An arginine, long, flexible and positively charged, ends the sequence of this target, a cupin domain-containing protein from Streptomyces. It follows a pair of prolines and a short hydrophobic strand. The sequence, which may be one domain of a larger protein, was: MPYLAQPDQQQTLEWLHGGLFTILLDSQATEGQLTIGRFDVPKDEAPPFHMHTREDEVFLLLKGEALVWVGDERHELSEGGIVYLPRNLPHSYRITSERADLLLMTTPGGIEEMFRHAGRDITTPRPEGFEITKERLTEAAALRGNVLLGPPR

The binder was a nanobody of 125 residues, starting from: QVQLVESGGGLVQAGGSLRLSCAASGRTDDIFSMGWFRQAPGKEREFVAAIIWFVDSTYYADSVKGRFTISRDNAKNTVYLQMNSLKPEDTAVYYCAAIWWNPQRRPSVSDVKYWGQGTQVTVSS

This is the structural model for those sequences.
């Protein structure tokens, strides 16, 4: 089935430490085949070092600069750059520009379940002291078979 | 450049206990999981136990489940293997390992980034 969502029909979640994650293409719309989301994240934003066991992942850097760790190798990702991260491959990133704008694409879809579980929909009132703790993130990651391996790099 | 140093091996009677220690030094920010493998004479190294550092998740070979417990020190960089109810078939050289692996499957020797030098455990009947 075709799918169209204008910006006001898209869900945006508060993510990690001052970042935003917008779900652009929900896996439900693609019968589980694909998820697309978009990060708008500040300098030094970095997830825990982790591995996906169910999805292959692609990041496309629309604006900004980042460091990407693939296994024990460190790489620079520049504006317009793309990285392909197959499942079962440990990785992380760190934003090095003042802000970054990244597309996240996964096949198969479903990773948005993790983001919805741990993140906060920006259209809802923000609880006093809201934080995505390691415990909250670990629970959310487990929903999708994502393994947290170490702290942000 | 990580160095792993084991200690705590020795001779023990069947049914007894030993506690192995492994201290990690060097660039320990490369360590995501640590564990133990063992090698009996004439056999291949086999997985014993592992812990994922960040979340303290533990994994065990079927042959040691319920008898061995892996843990880590709150001061970091040290893991322990508490071995209870030891059997003669547990006799082996025990190697500390820094392991990089997919938890959907059992760790294998190919997943090991750094090895320790090994410590002998001998269980007499």
């Amino acid at each position: 089935m075709p799918y169209l969502a204008q910006p006001d029909q898209q869900q945006t979640l508060e993510w990690l430490h001052g970042g935003l994650f917008t779900i652009l293409l929900d896996s439900q719309a693609t019968e589980g085949q694909l998820t697309i989301g978009r990060f708008d994240v500040p300098k030094d934003e970095a997830p825990p070092f982790h591995m996906h066991t169910r999805e292959d992942e692609v990041f496309l850097l629309l604006k900004g600069e980042a460091l990407v760790w693939v296994g024990d190798e460190r790489h620079e990702l520049s504006e317009g750059g793309i990285v392909y991260l197959p499942r079962n491959l440990p990785h992380s990133y760190r934003i090095t520009s003042e802000r970054a704008d990244l597309l996240l694409m996964t096949t198969p879809g479903g990773i948005e379940e993790m983001f919805r579980h741990a993140g906060r929909d920006i259209t809802t009132p923000r609880p006093e002291g809201f934080e995505i703790t390691k415990e909250r993130l670990t629970e959310a990651a487990a929903l999708r078979g994502n393994v947290l391996l170490g702290p942000p790099r | 450049q990580v160095q792993l140093v084991e200690s705590g091996g020795g001779l023990v009677q069947a049914g007894g206990s030993l506690r192995l220690s492994c201290a990690a030094s060097g660039r320990t920010d490369d360590i995501f999981s640590m564990g133990w493998f063992r090698q009996a004479p004439g056999k291949e190294r086999e997985f014993v136990a592992a812990i994922i550092w960040f979340v303290d998740s533990t994994y065990y070979a079927d042959s040691v489940k319920g008898r061995f417990t892996i843990s880590r020190d709150n001061a970091k960089n040290t893991v322990y293997l508490q071995m209870n109810s030891l059997k003669p078939e547990d006799t082996a050289v025990y190697y500390c390992a820094a392991i990089w692996w997919n938890p959907q499957r059992r760790p294998s020797v190919s997943d090991v980034k750094y090895w320790g030098q090994g410590t002998q455990v001998t269980v007499s009947s």

Residues are numbered sequentially along each chain, not by an antibody scheme. All structures and effects described here came from computational prediction, and none was measured. Each trial was made on, and compared with, the best design so far, called the baseline. The first baseline was the starting nanobody, which could not be placed on the target with confidence.

## Trial 1: F32L and I52V

F32L in CDR1 and I52V in CDR2 were together expected to hurt. Both mutations trimmed a hydrophobic side chain of the binder, the first giving up an aromatic ring and the second a single carbon. The binder's position was uncertain before and after, so there were no contacts to explain the result. The starting design remained the baseline.

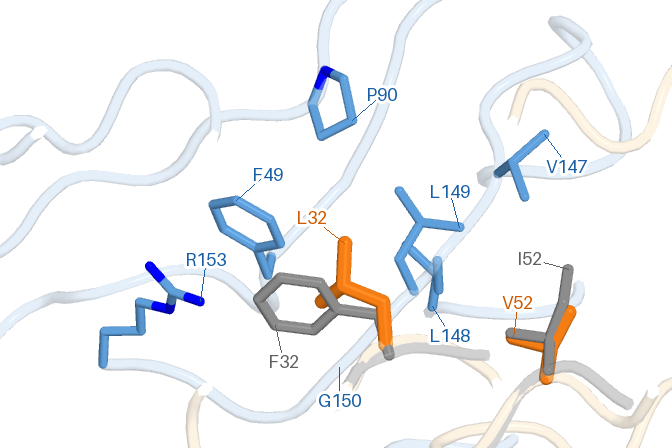
F32L and I52V are shown with target Phe49, Leu149 and Arg153, with old side chains in gray, new ones in orange and target residues in blue. In every panel, a dashed line is a polar contact in that particular model; the text goes by what most predictions agree on, which may be fewer bonds.

## Trial 2: F32V and F54Y

The pairing of F32V in CDR1 with F54Y in CDR2 was expected to hurt. Valine replaced one ring with a short branched side chain, while tyrosine added a polar hydroxyl to the other. No reliable binding mode emerged, and the two effects could not be separated. Both mutations were dropped.

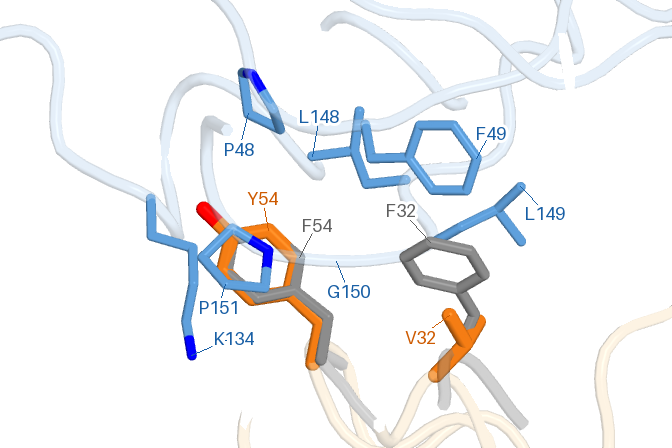
F54Y and F32V are shown with target Pro48, Phe49, Lys134 and Leu148 to Pro151.

## Trial 3: F32V

On its own, F32V was expected to hurt. Shrinking the binder's Phe32 was therefore unfavorable even without the tyrosine at position 54. With the complex still ill-defined, it was unclear whether the ring served the interface or the shape of CDR1. The baseline stood.

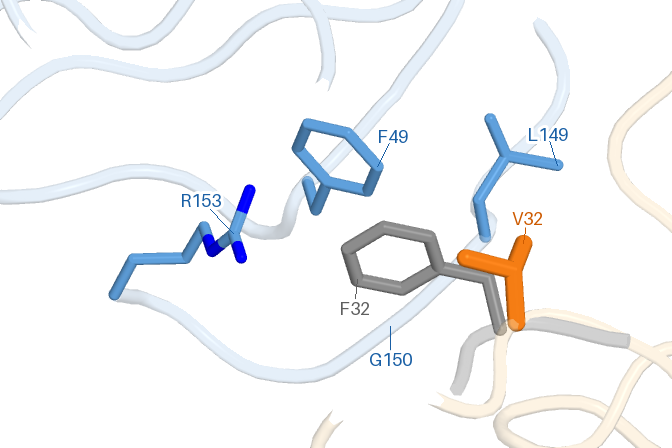
F32V is shown with target Phe49, Leu149, Gly150 and Arg153.

## Trial 4: D29S and V55F

D29S in CDR1, combined with V55F in CDR2, was expected to hurt. The first removed a negative charge from the binder, and the second put a bulky ring in place of a compact side chain. The nanobody again found no dependable position, leaving the cause unknown, and neither mutation was kept.

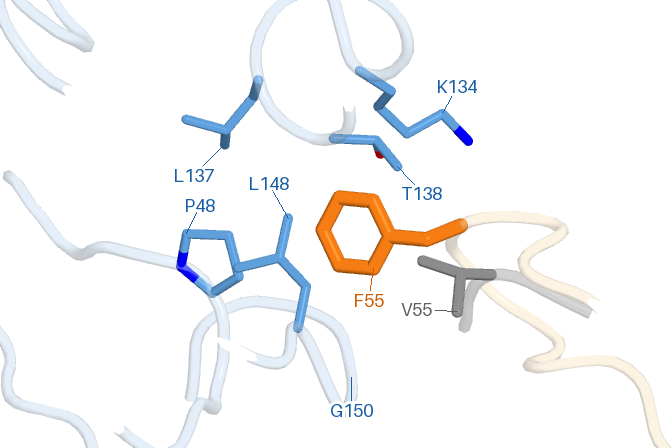
V55F is shown with target Lys134, Leu137, Thr138 and Leu148.

## Trial 5: F32I

The single mutation F32I was expected to hurt, and was discarded. Isoleucine is larger than valine and strongly hydrophobic, yet the placement stayed uncertain. Leucine, valine and isoleucine had now all fared worse at binder position 32, the last two in isolation. This suggested that the size or flatness of phenylalanine mattered beyond its hydrophobicity.

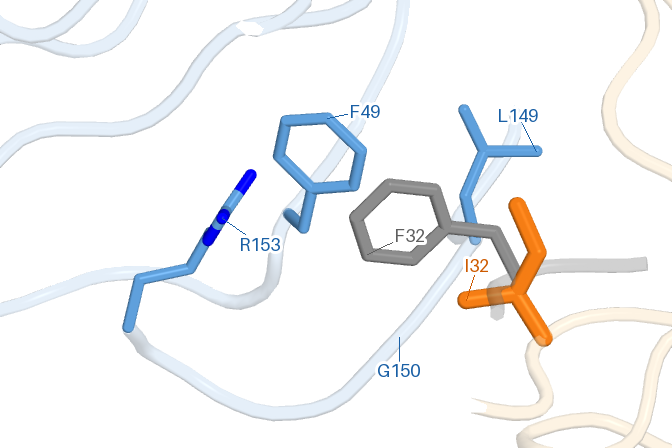
F32I is shown with target Phe49, Leu149, Gly150 and Arg153.

## Trial 6: D30E

D30E, in CDR1, was expected to hurt. Glutamate kept the negative charge but carried it one methylene farther from the binder's backbone. Neither version gave a trustworthy complex from which to read a reason, so Asp30 stayed.

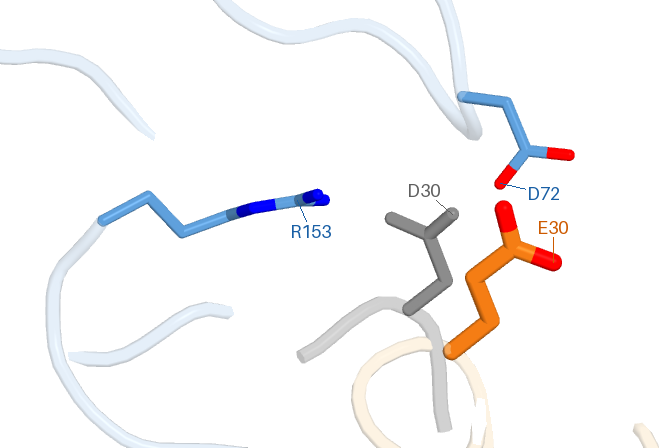
D30E is shown with target Asp72 and Arg153.

## Trial 7: S33P

S33P, in CDR1, was expected to help greatly. For the first time the nanobody took up a well-defined position, with its Pro33 resting against Leu149 in the target's last strand. Proline replaces serine's hydroxyl with a small nonpolar ring, a suitable neighbor for leucine. It also restricts the backbone, so it may have held CDR1 in a shape that fitted the site.

In this complex the binder's Ile52 also met Leu149, while its Phe54 lay between the same strand and a target helix. The S33P design became the baseline.

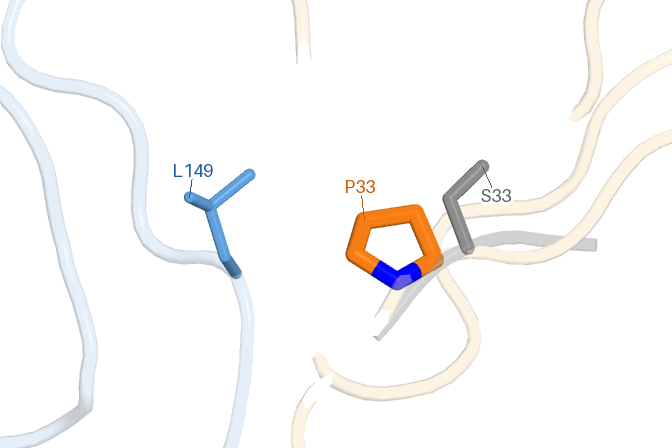
S33P is shown with target Leu149.

## Trial 8: P33L and F54I

P33L and F54I together were expected to hurt severely. Leucine at binder position 33 still reached the target's Leu149, but the nanobody adopted a different pose. Phe54 had lain against target Pro48, Lys134 and the run from Leu148 to Pro151, with a backbone hydrogen bond to Lys134. Ile54 had none of these contacts and leaned on Thr138 instead.

Either the loss of proline's rigidity or the loss of the ring could have been responsible. The baseline kept both Pro33 and Phe54.

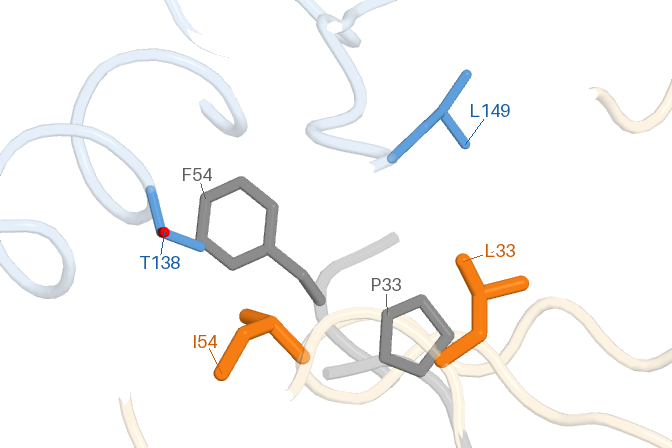
F54I and P33L are shown with target Thr138 and Leu149, with the old binder laid onto the new pose.

## Trial 9: W101K and P103F

Two CDR3 mutations, W101K and P103F, were expected to hurt by a wide margin. The binder's Trp101 had only grazed target Met51, whereas Pro103 had sat against Val147. After the change, the complex could no longer be modelled with confidence.

Lysine brought a charge close to nonpolar surface, and phenylalanine replaced a compact, rigid residue with a bulky one. Either might have disturbed the loop, and neither was carried forward.

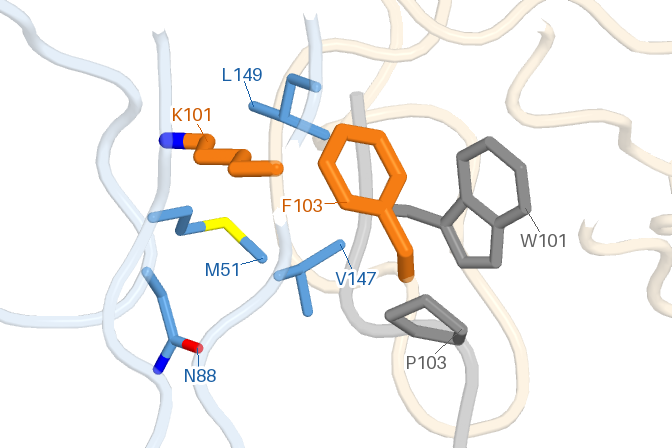
P103F and W101K are shown with target Met51, Asn88, Val147 and Leu149.

## Trial 10: F32K and N102T

F32K in CDR1 with N102T in CDR3 was expected to hurt badly. In the baseline, the binder's Phe32 lay against target Asp72 and its Asn102 against Thr53. With both replaced, the defined binding mode disappeared.

A lysine near Asp72 might seem a natural charge match, but no such pairing was established. The result agreed with the earlier losses on removing the ring at position 32, although threonine's shorter, branched side chain may have contributed. The baseline was unchanged.

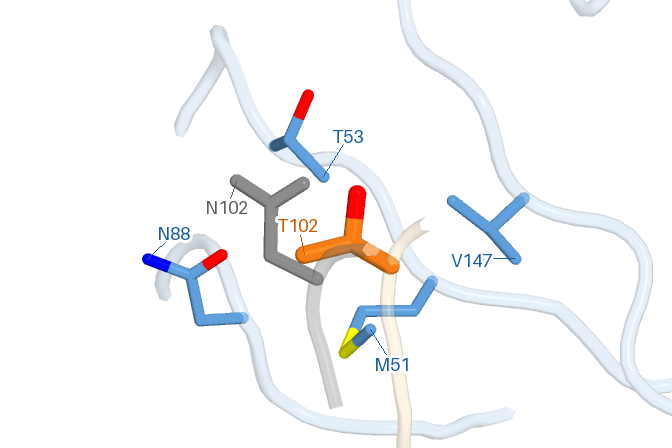
N102T is shown with target Met51, Thr53, Asn88 and Val147.

## Trial 11: F54V

F54V alone was expected to hurt greatly. Valine preserved the backbone hydrogen bond to target Lys134 and still touched Leu148, Leu149 and Gly150, but it no longer packed against Pro48, Lys134 or Pro151. The pose shifted and the damage spread: binder Ile31 parted from target Phe49 and Arg153, and binder Asn102 from Thr53.

The broad ring of Phe54 thus appeared to anchor the nanobody, spanning a loop, a helix and a strand as a short aliphatic side chain could not. That reading also fitted the isoleucine of trial 8. Phe54 was retained.

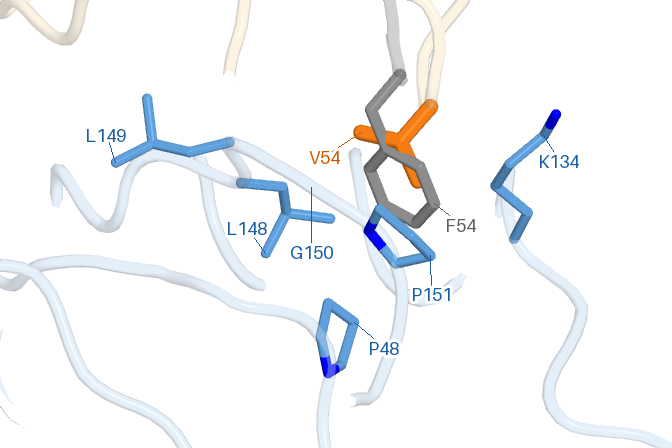
F54V is shown with target Pro48, Lys134 and Leu148 to Pro151.

## Trial 12: I52V and V55L

Although chemically conservative, the CDR2 mutations I52V and V55L were expected to hurt severely. Valine at binder position 52 kept the contact with target Leu149. Val55 had just brushed target Thr138 and Leu148, while the longer Leu55 pressed against Lys134 and Thr138.

Next door, the binder's Phe54 lost both its hydrogen bond to Lys134 and its contact with Pro151. Leucine may have crowded this anchor, or the smaller residue at 52 may have supported it less well. Both mutations were set aside.

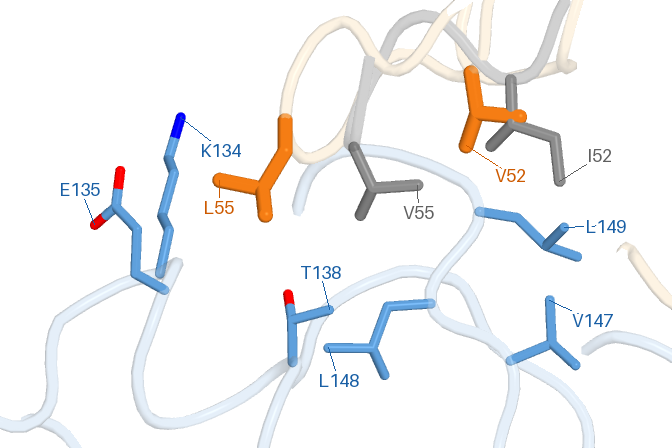
V55L and I52V are shown with target Lys134, Thr138, Leu148 and Leu149.

## Trial 13: T28D and S110D

T28D in CDR1, made together with S110D in CDR3, was expected to help. The binder's Thr28 had been at the edge of contact with target Asp72 and Arg153. Asp28 formed a salt bridge with Arg153, offering the arginine a charged partner that threonine could not. Elsewhere, binder Val55 settled against Leu148.

Position 110 had no lasting contact with the target as either serine or aspartate. The salt bridge was thus the likelier source of the gain, though it was not isolated. Both mutations entered the baseline.

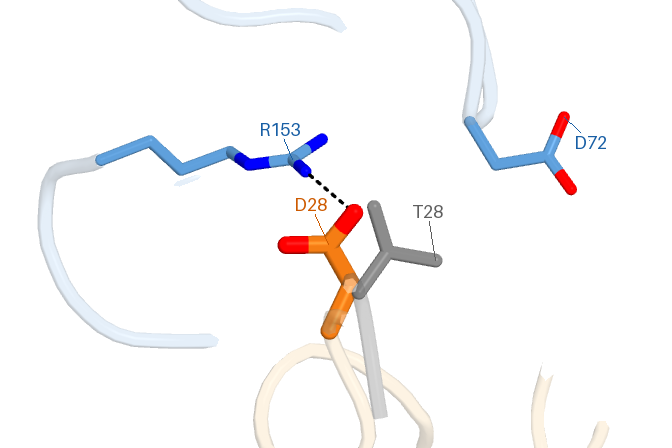
T28D is shown with target Asp72 and Arg153.

## Trial 14: D28A and P103A

The alanine mutations D28A and P103A were expected to hurt. Ala28 lost the salt bridge to target Arg153 and made no stable contact in its place, while Ala103 still touched target Val147. The result was consistent with a useful charge pair at position 28, but CDR3 might also have missed the stiffness of proline. Asp28 and Pro103 stayed in the baseline.

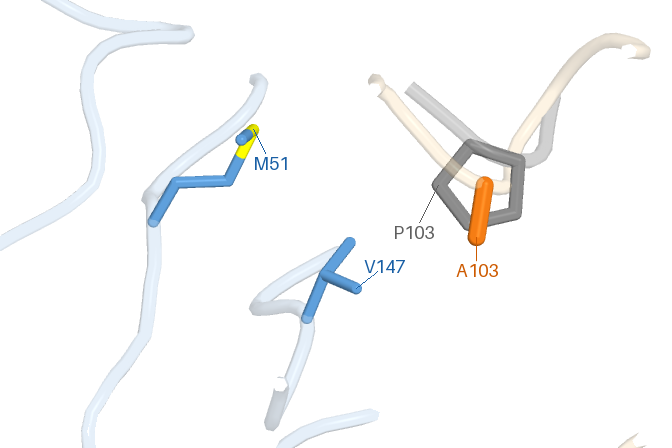
P103A is shown with target Met51 and Val147.

## Trial 15: D29V and I31F

In CDR1, D29V and I31F were together expected to help. Position 29 stayed clear of the target before and after. The binder's Ile31 had rested only on Arg153 in this baseline, whereas Phe31 reached target Phe49, Pro151 and Arg153. An aromatic face suits such neighbors, since it can lie against another ring, a proline or the flat end of an arginine.

Binder Asp30 also gained a contact with Pro151, while Val55 left Leu148 and Tyr114 lost a hydrogen bond to target Asp72. The new ring plausibly outweighed these losses, though an indirect effect of Val29 could not be excluded. Both mutations were kept.

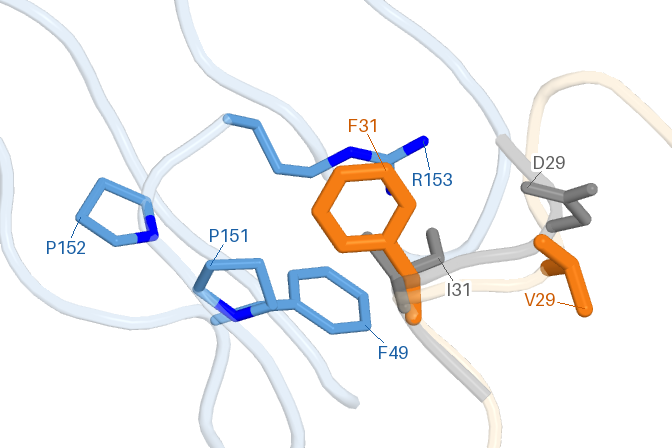
I31F and D29V are shown with target Phe49, Pro151, Pro152 and Arg153.

## What the target asked of a binder

The design from trial 15 was the best overall, carrying T28D, D29V, I31F, S33P and S110D. It was predicted to bind far better than the starting nanobody, through a confidently modelled interface. Its sequence was: QVQLVESGGGLVQAGGSLRLSCAASGRDVDFFPMGWFRQAPGKEREFVAAIIWFVDSTYYADSVKGRFTISRDNAKNTVYLQMNSLKPEDTAVYYCAAIWWNPQRRPSVDDVKYWGQGTQVTVSS

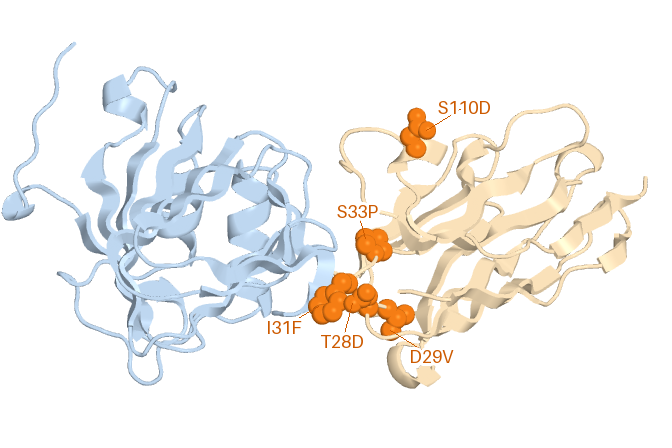
The final complex is shown with the target in pale blue, the binder in pale orange and the side chains that differ from the start as orange spheres.

The predictions favored a binder that covered the target's final stretch, from Val147 to Arg153, with mostly nonpolar side chains. The clearest preferences were for a rigid proline at binder position 33, against Leu149, and a phenylalanine at 54, reaching Pro48, Lys134 and Leu148 to Pro151. Paired mutations also pointed to an aromatic ring at 31, beside Phe49 and Pro151, and a carboxylate at 28, facing Arg153.

Around this core, binder Asp30 and Trp53 met Pro151, Val55 met Thr138, and Pro103 met Val147. Binder Asn102 touched Thr53 and hydrogen-bonded to Asn88, and Trp100 lay across target Phe49, Gly71, Asp72 and Pro90. The two tryptophans, Trp53 and Trp100, were never varied.

The predictions disfavored replacing Phe32 or Phe54 with smaller aliphatic residues, and lengthening Asp30. Designs with a larger residue at 55, or without the proline at 103, also fared worse, though always alongside a second mutation. Overall they favored rings against the target's nonpolar surface, an acid by its last arginine, and no crowding around Phe54.